Shaping a minibinder against a RelE/ParE family toxin

The target is a RelE/ParE family toxin from a type II toxin-antitoxin system: MNWKIEVKPTAEKQYLRLDKRTRKRIKKALQELEKAKNPLLHHNVRPLTGKLQGDYRLRLGDWRFLFTPEKQKKIIYIYAILSRRDSYN

The starting binder is a helical miniprotein of 70 residues: SRENSERLELVFTYLDSKVELLRIPDAPSAPRIDALLDEAEGAIDAGDFRRARRVLREVSDLLAADAARQ

Here is the predicted structure of the unmutated complex.
Amino acid sequence: MNWKIEVKPTAEKQYLRLDKRTRKRIKKALQELEKAKNPLLHHNVRPLTGKLQGDYRLRLGDWRFLFTPEKQKKIIYIYAILSRRDSYN
Amino acid sequence: SRENSERLELVFTYLDSKVELLRIPDAPSAPRIDALLDEAEGAIDAGDFRRARRVLREVSDLLAADAARQ
């Protein structure tokens, strides 16, 4: 069964600031992640460490999506959409 | 699932409509569009995707009209 993707309000606010081309790329990337058998094993997904252990990062070009998986419900909660420059800070 | 994919598509249509509204200064239909976007969000949350599409289509029409204003 595919996992459900939910976009949390914090990520929605970040999405609203993006240009149209970037928004189209992000939408396509999240629809593709939703089709993955196991999104946690996706090529562009990596686990986070430290304070964010248990969470994951999806890389799309210059963009990073931070998410929390709910494994029992098979839901991915996207809570941040960050550029490469913002994510290293 | 097909339902999850349909929901996600509608969520992004809803969000893209919000972006378009924010980029029209003093949009004449803004109060009506805001009310329709609230209705669309509620319909998406309730799984009433037919209503969400109908409402978001009306939003799209109002946005196009406001964007084309003289």

The site spans a target strand around K4 and I5 and a helical surface running from E12 to E34. It mixes nonpolar side chains (I5, Y15, L16, L30) with charged ones (K4, E12, R23, K27, E34). The binder lays its first helix across this surface, with L8, F12, L15 and V19 facing in. All structures and binding effects described here come from computation, and none has been measured.

1. The first design combines R7Q, L8M and F12N in the binder's first helix. R7 lies against the like-charged target K4, L8 rests on target I5, Q31 and E34, and F12 sits against target Y15, K27 and L30. The change is expected to reduce affinity sharply, and no reliable bound structure emerges. Trading an aromatic ring for a small polar amide probably leaves a nonpolar patch uncovered, though any of the mutations could contribute.

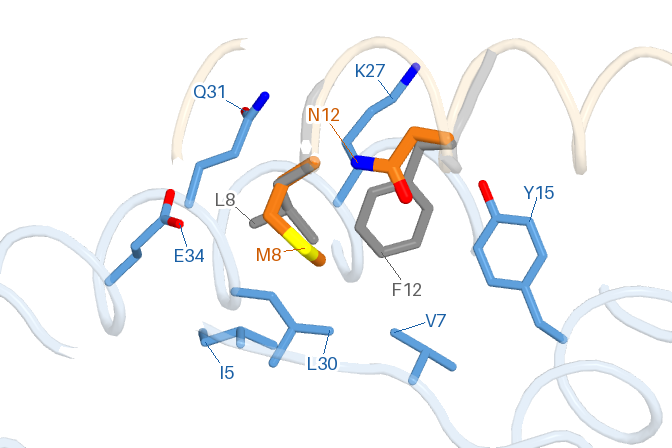
L8M and F12N overlaid on the starting pose near target I5, Y15, K27 and L30, with old side chains in gray, new ones in orange and target residues in blue. Only one of the repeated predictions is pictured each time, with dashes for its possible hydrogen bonds; the text goes by what most predictions agree on, which may be fewer bonds.

2. L8F and F12M alter the same two packing positions, while R23M replaces a binder arginine that sits close to the target's own R23. Predicted affinity falls steeply, and the binder's placement becomes uncertain. All the new side chains are hydrophobic, which suggests that oiliness alone is not enough and shape matters too.

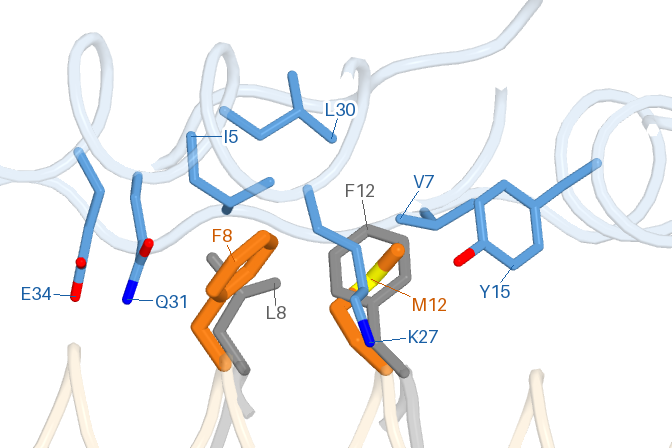
L8F and F12M shown with target I5, Y15, K27, L30, Q31 and E34.

3. S5A removes a hydroxyl that hydrogen bonds to target E34, and S29H changes a loop residue with no lasting target contact. Affinity is expected to stay about the same, so the starting design is kept. A5 only grazes E34, and H29 stays clear of the target. The hydrogen bond seems dispensable, perhaps because water can serve E34 equally well.

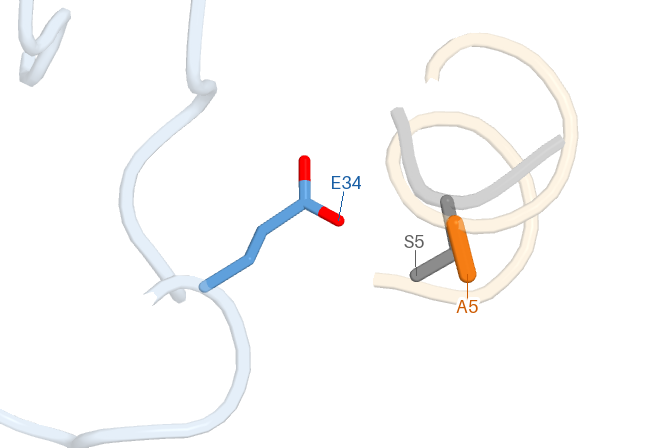
S5A beside target E34.

4. Next come E9T and L22R. Binder E9 just brushes target Q31, and L22 has no stable contact with the target. The pair is expected to reduce affinity. T9 still brushes Q31 and R22 lightly touches target L16, so the contacts explain little. Threonine is a poorer helix former than glutamate, and arginine brings positive charge toward a basic part of the target, so either could be responsible.

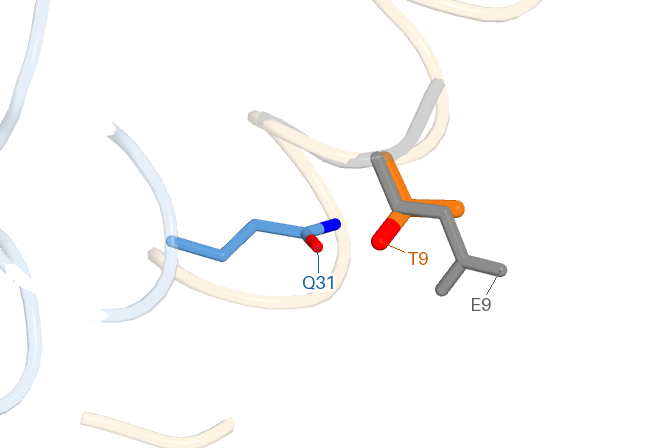
E9T beside target Q31.

5. S5A returns, now with V19A and D66N. Binder S5 bonds to target E34, V19 leans on target L16 and R23, and D66 lies in the third helix, off the interface. This design is expected to enhance affinity greatly and becomes the best design so far, carrying all three mutations forward. A5 again only grazes E34, while A19 keeps the valine's partners. Elsewhere, binder E9 gains a salt bridge to target K27 and a hydrogen bond to Q31, and binder K18 now meets target L16. A smaller, helix-friendly residue at 19 may let the helix settle closer, although V19A is not tested alone.

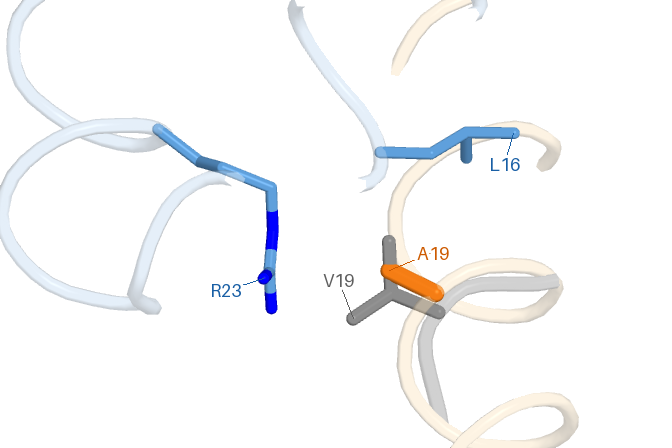
V19A with target L16 and R23.

6. L8T, L15Y and K18V are made on this new background. Binder L8 contacts target I5, Q31 and E34, L15 nestles among target E12, Y15 and L16, and K18 touches that same L16. A large loss of affinity is predicted, with no dependable pose. Threonine may cover too little at 8, tyrosine may fit poorly at 15, and both threonine and valine branch near the backbone, which helices tend to dislike.

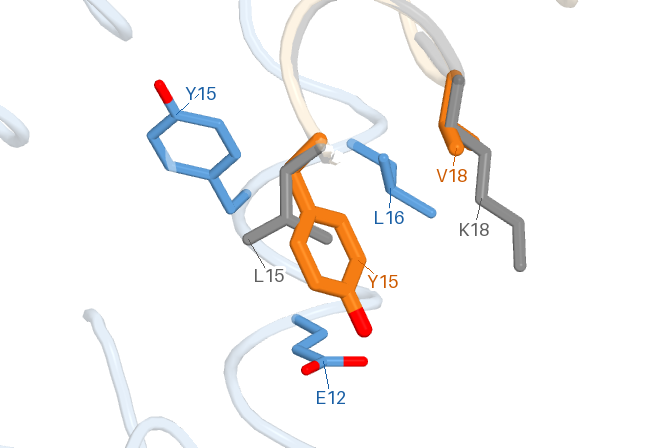
L15Y and K18V overlaid on the earlier pose, with target E12, Y15 and L16.

7. This design pairs L8T with N4Y and E9V. Besides the leucine's packing, it alters the contact of binder N4 with target K4 and the bonds from E9 to target K27 and Q31. It is expected to reduce affinity severely, and the model cannot place the binder with confidence. The mutation shared with the previous design, L8T, is a natural suspect, though the other two may add to the loss.

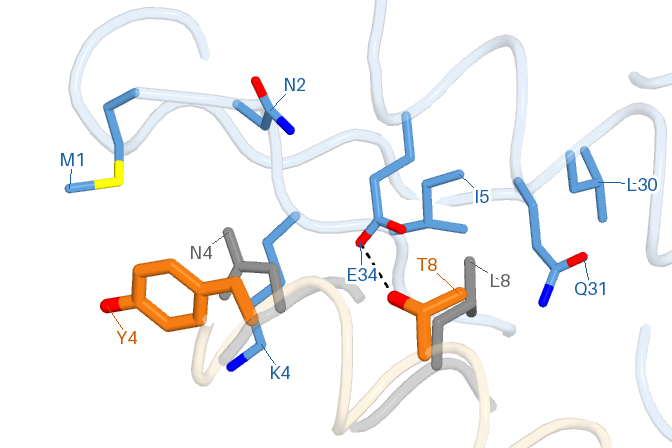
L8T and N4Y with target K4, I5, L30, Q31 and E34.

8. L15V shortens the leucine that rests on target E12, Y15 and L16. R23E reverses the charge of binder R23, which in the best design so far hydrogen bonds to the backbone of target L16 and L18 while staying near target R23. Modelled affinity drops sharply, leaving no trustworthy complex. Glutamate looks attractive beside a target arginine, but it cannot donate hydrogen bonds to backbone carbonyls. Valine may also fall short of the surface leucine reaches.

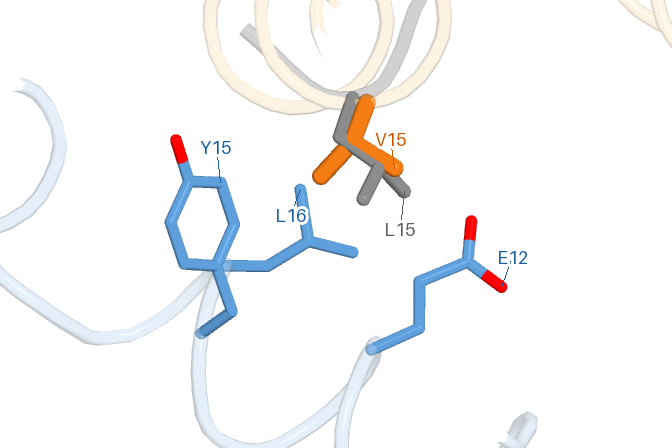
L15V with target E12, Y15 and L16.

9. Y14R, in the first helix, and R50P, in the third, replace binder residues that have no persistent target contact. Together they are expected to enhance affinity, and both join the best design so far. R14 lightly touches target E12, and P50 stays off the interface. Attraction between arginine and glutamate could help, as could an effect of proline on the binder's fold, but so faint a contact does not settle the cause.

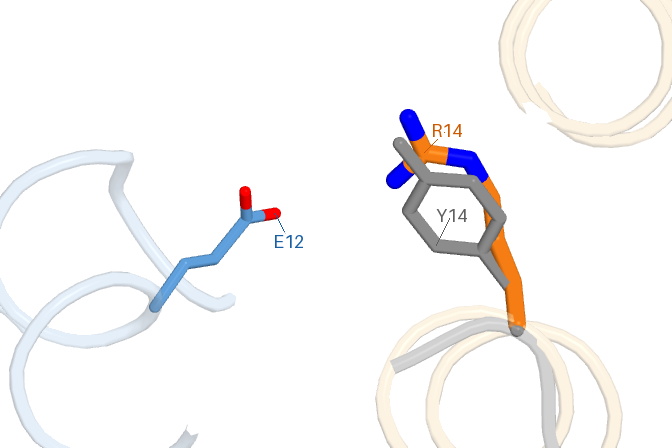
Y14R beside target E12.

10. N4E, R7K and R23L come next. Binder N4 and R7 both touch target K4, and R7 now also hydrogen bonds to the backbone of target I5. Binder R23 holds the backbone of target L16 and L18. The expected result is a large reduction in affinity, with no well-defined pose. Leucine cannot make the bonds at 23, and lysine may not reproduce arginine's reach at 7. These losses may outweigh any charge benefit near K4.

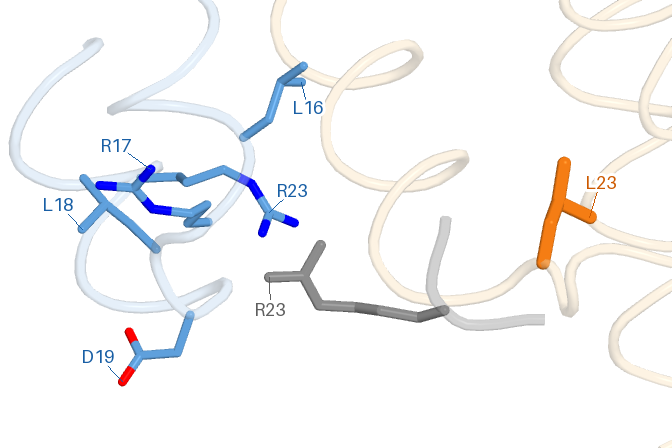
R23L overlaid on the earlier pose, with target L16, R17, L18, D19 and R23.

11. Here L15V is joined by K18D. Both original binder residues touch target L16, and L15 also meets target E12 and Y15. Binding is predicted to weaken greatly, and the docking is unreliable. A second loss with valine at 15 points toward a need for leucine's shape, though aspartate also lacks the long hydrocarbon stem that lysine can lay against L16.

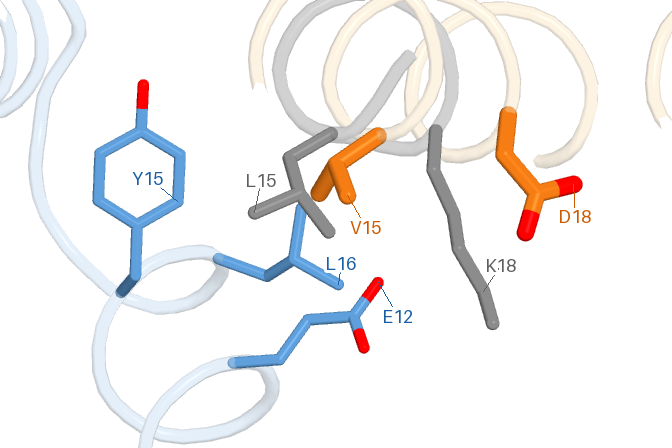
L15V and K18D with target E12, Y15 and L16.

12. N4H, L8I and L15E change the binder's contacts with target K4, with the patch around target I5, and with target E12, Y15 and L16, respectively. This set is expected to reduce affinity drastically, and it yields no credible bound structure. The simplest inference is that L15E puts a negative charge against nonpolar residues and next to target E12. That makes the milder L8I hard to judge.

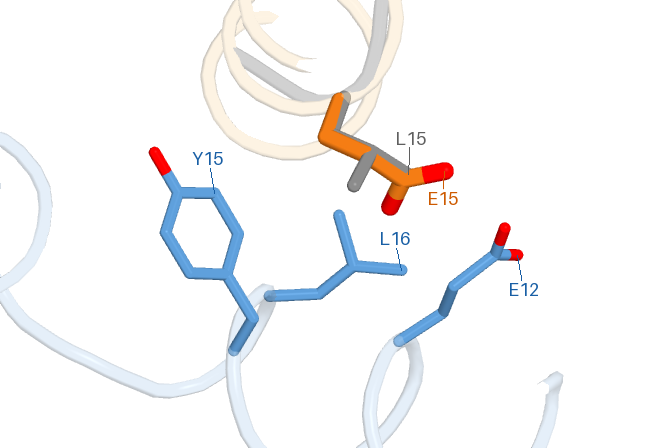
L15E overlaid on the earlier pose, with target E12, Y15 and L16.

13. L21Y, D45N and R69A place a mutation in each binder helix, all at positions without regular target contact. Predicted affinity is essentially unchanged, and the mutations are not kept. The new residues also stay off the target, which probably explains the tolerance. Binder L22, which had come to rest on target L16, loses that contact without an evident net cost.

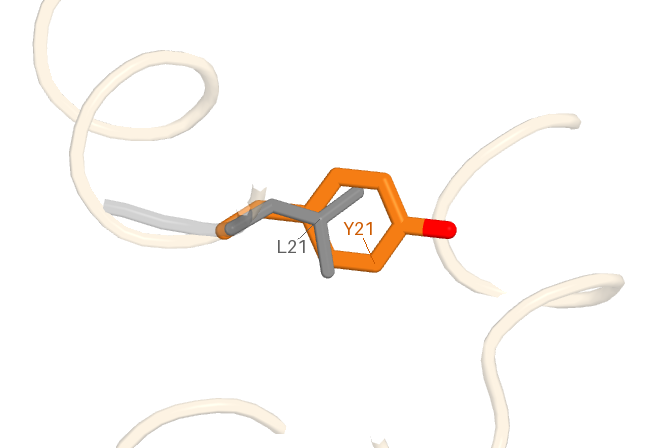
L21Y, with no target residue close enough to be drawn.

14. R7L, E9M and D16N all remove binder charges. R7 touches target K4 and bonds to the I5 backbone, and E9 engages target K27 and Q31. D16 lies against target Y15, hydrogen bonds to it and forms a salt bridge with target R23. A steep reduction in affinity is expected, and the binder's position is left unresolved. Asparagine keeps aspartate's size but cannot form the salt bridge, and leucine gives up the backbone bond, so several losses may add up.

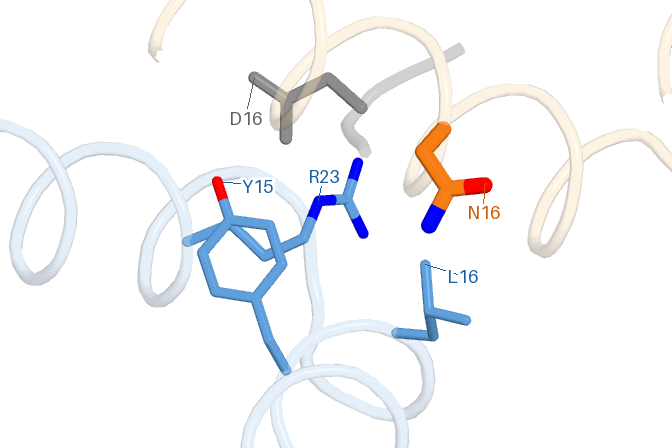
D16N overlaid on the earlier pose, with target Y15, L16 and R23.

15. A5L enlarges a binder residue that only skims target E34, and R7L again replaces the arginine at target K4 and I5. This too is expected to reduce affinity heavily, with no convincing pose. Removing the like charge beside K4 does not appear to repay the lost backbone bond, although leucine at 5 could also crowd E34.

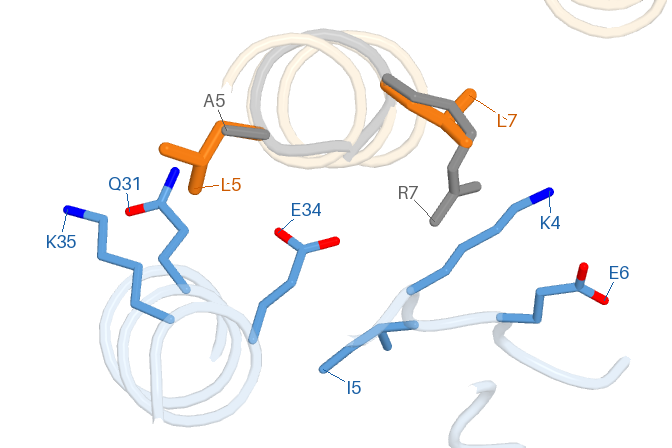
R7L and A5L with target K4, I5, E6, Q31 and E34.

16. E9Q neutralizes the binder glutamate that bonds to target K27 and Q31, and L22A trims the leucine resting on target L16. The design is expected to reduce affinity. Q9 only brushes Q31, A22 no longer holds a target contact, and binder D16 picks up a salt bridge to K27. Either the lost bonds at 9 or the lost bulk at 22 could account for the decline.

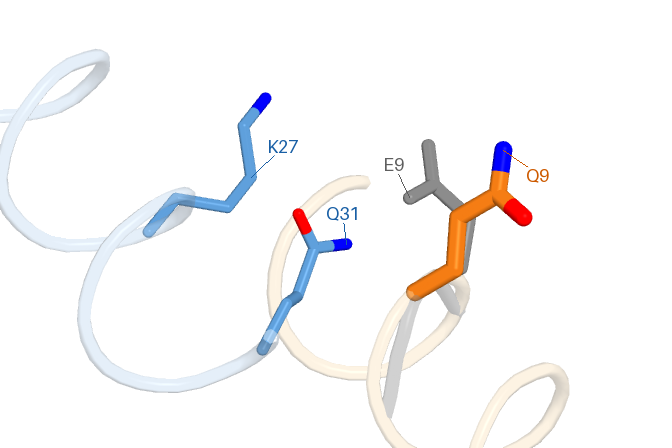
E9Q with target K27 and Q31.

17. E9S shortens the same glutamate, the partner of target K27 and Q31, while N66D restores the original aspartate far from the interface. No real change in affinity is expected, and the best design so far stands. S9 hardly reaches Q31, and binder D16 again takes up K27. The bonds from E9 therefore seem replaceable. This shifts suspicion for the losses in designs 4 and 16 toward their mutations at 22, without proving it.

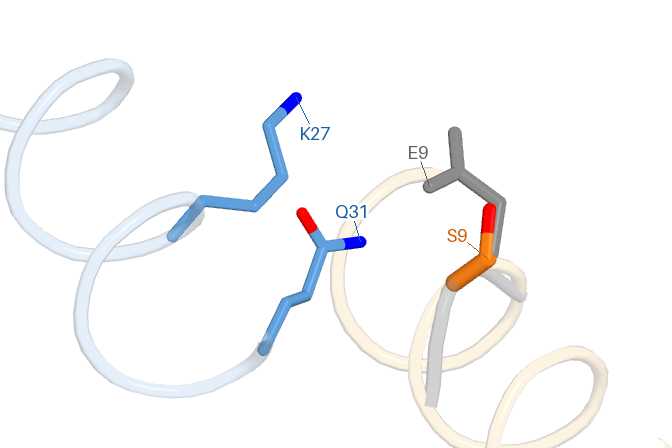
E9S with target K27 and Q31.

The best design overall is design 9, which carries S5A, Y14R, V19A, R50P and D66N: SRENAERLELVFTRLDSKAELLRIPDAPSAPRIDALLDEAEGAIDAGDFPRARRVLREVSDLLAANAARQ

Its interface is modelled with confidence, and its predicted affinity is far above that of the starting binder.

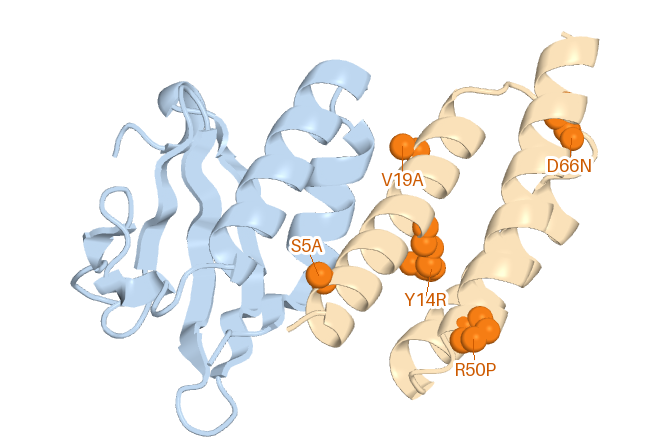
The final complex, with the target in pale blue, the binder in pale orange and the side chains that differ from the start as orange spheres.

The predictions favor a helix with a closely fitted nonpolar face: binder L8 on target I5, Q31 and E34, F12 on target Y15, K27 and L30, and L15 on target E12, Y15 and L16. Every design that changes one of these is predicted to bind far more weakly, though always alongside other mutations. A small alanine at 19, facing target L16 and R23, belongs to the largest predicted gain, and keeping K18 and L22 beside target L16 looks prudent.

Around that face, the predictions favor binder D16 for target Y15 and R23, and arginines at binder positions 7 and 23, which bond to the target backbone despite nearby positive charges. Arginine at 14, near target E12, may help. Position 5 accepts serine or alanine, position 9 appears to accept serine as well as glutamate, and several positions off the interface are forgiving. The changes to avoid are reshaping the nonpolar core, putting polar or charged groups into it, and removing an arginine merely because a like charge sits nearby.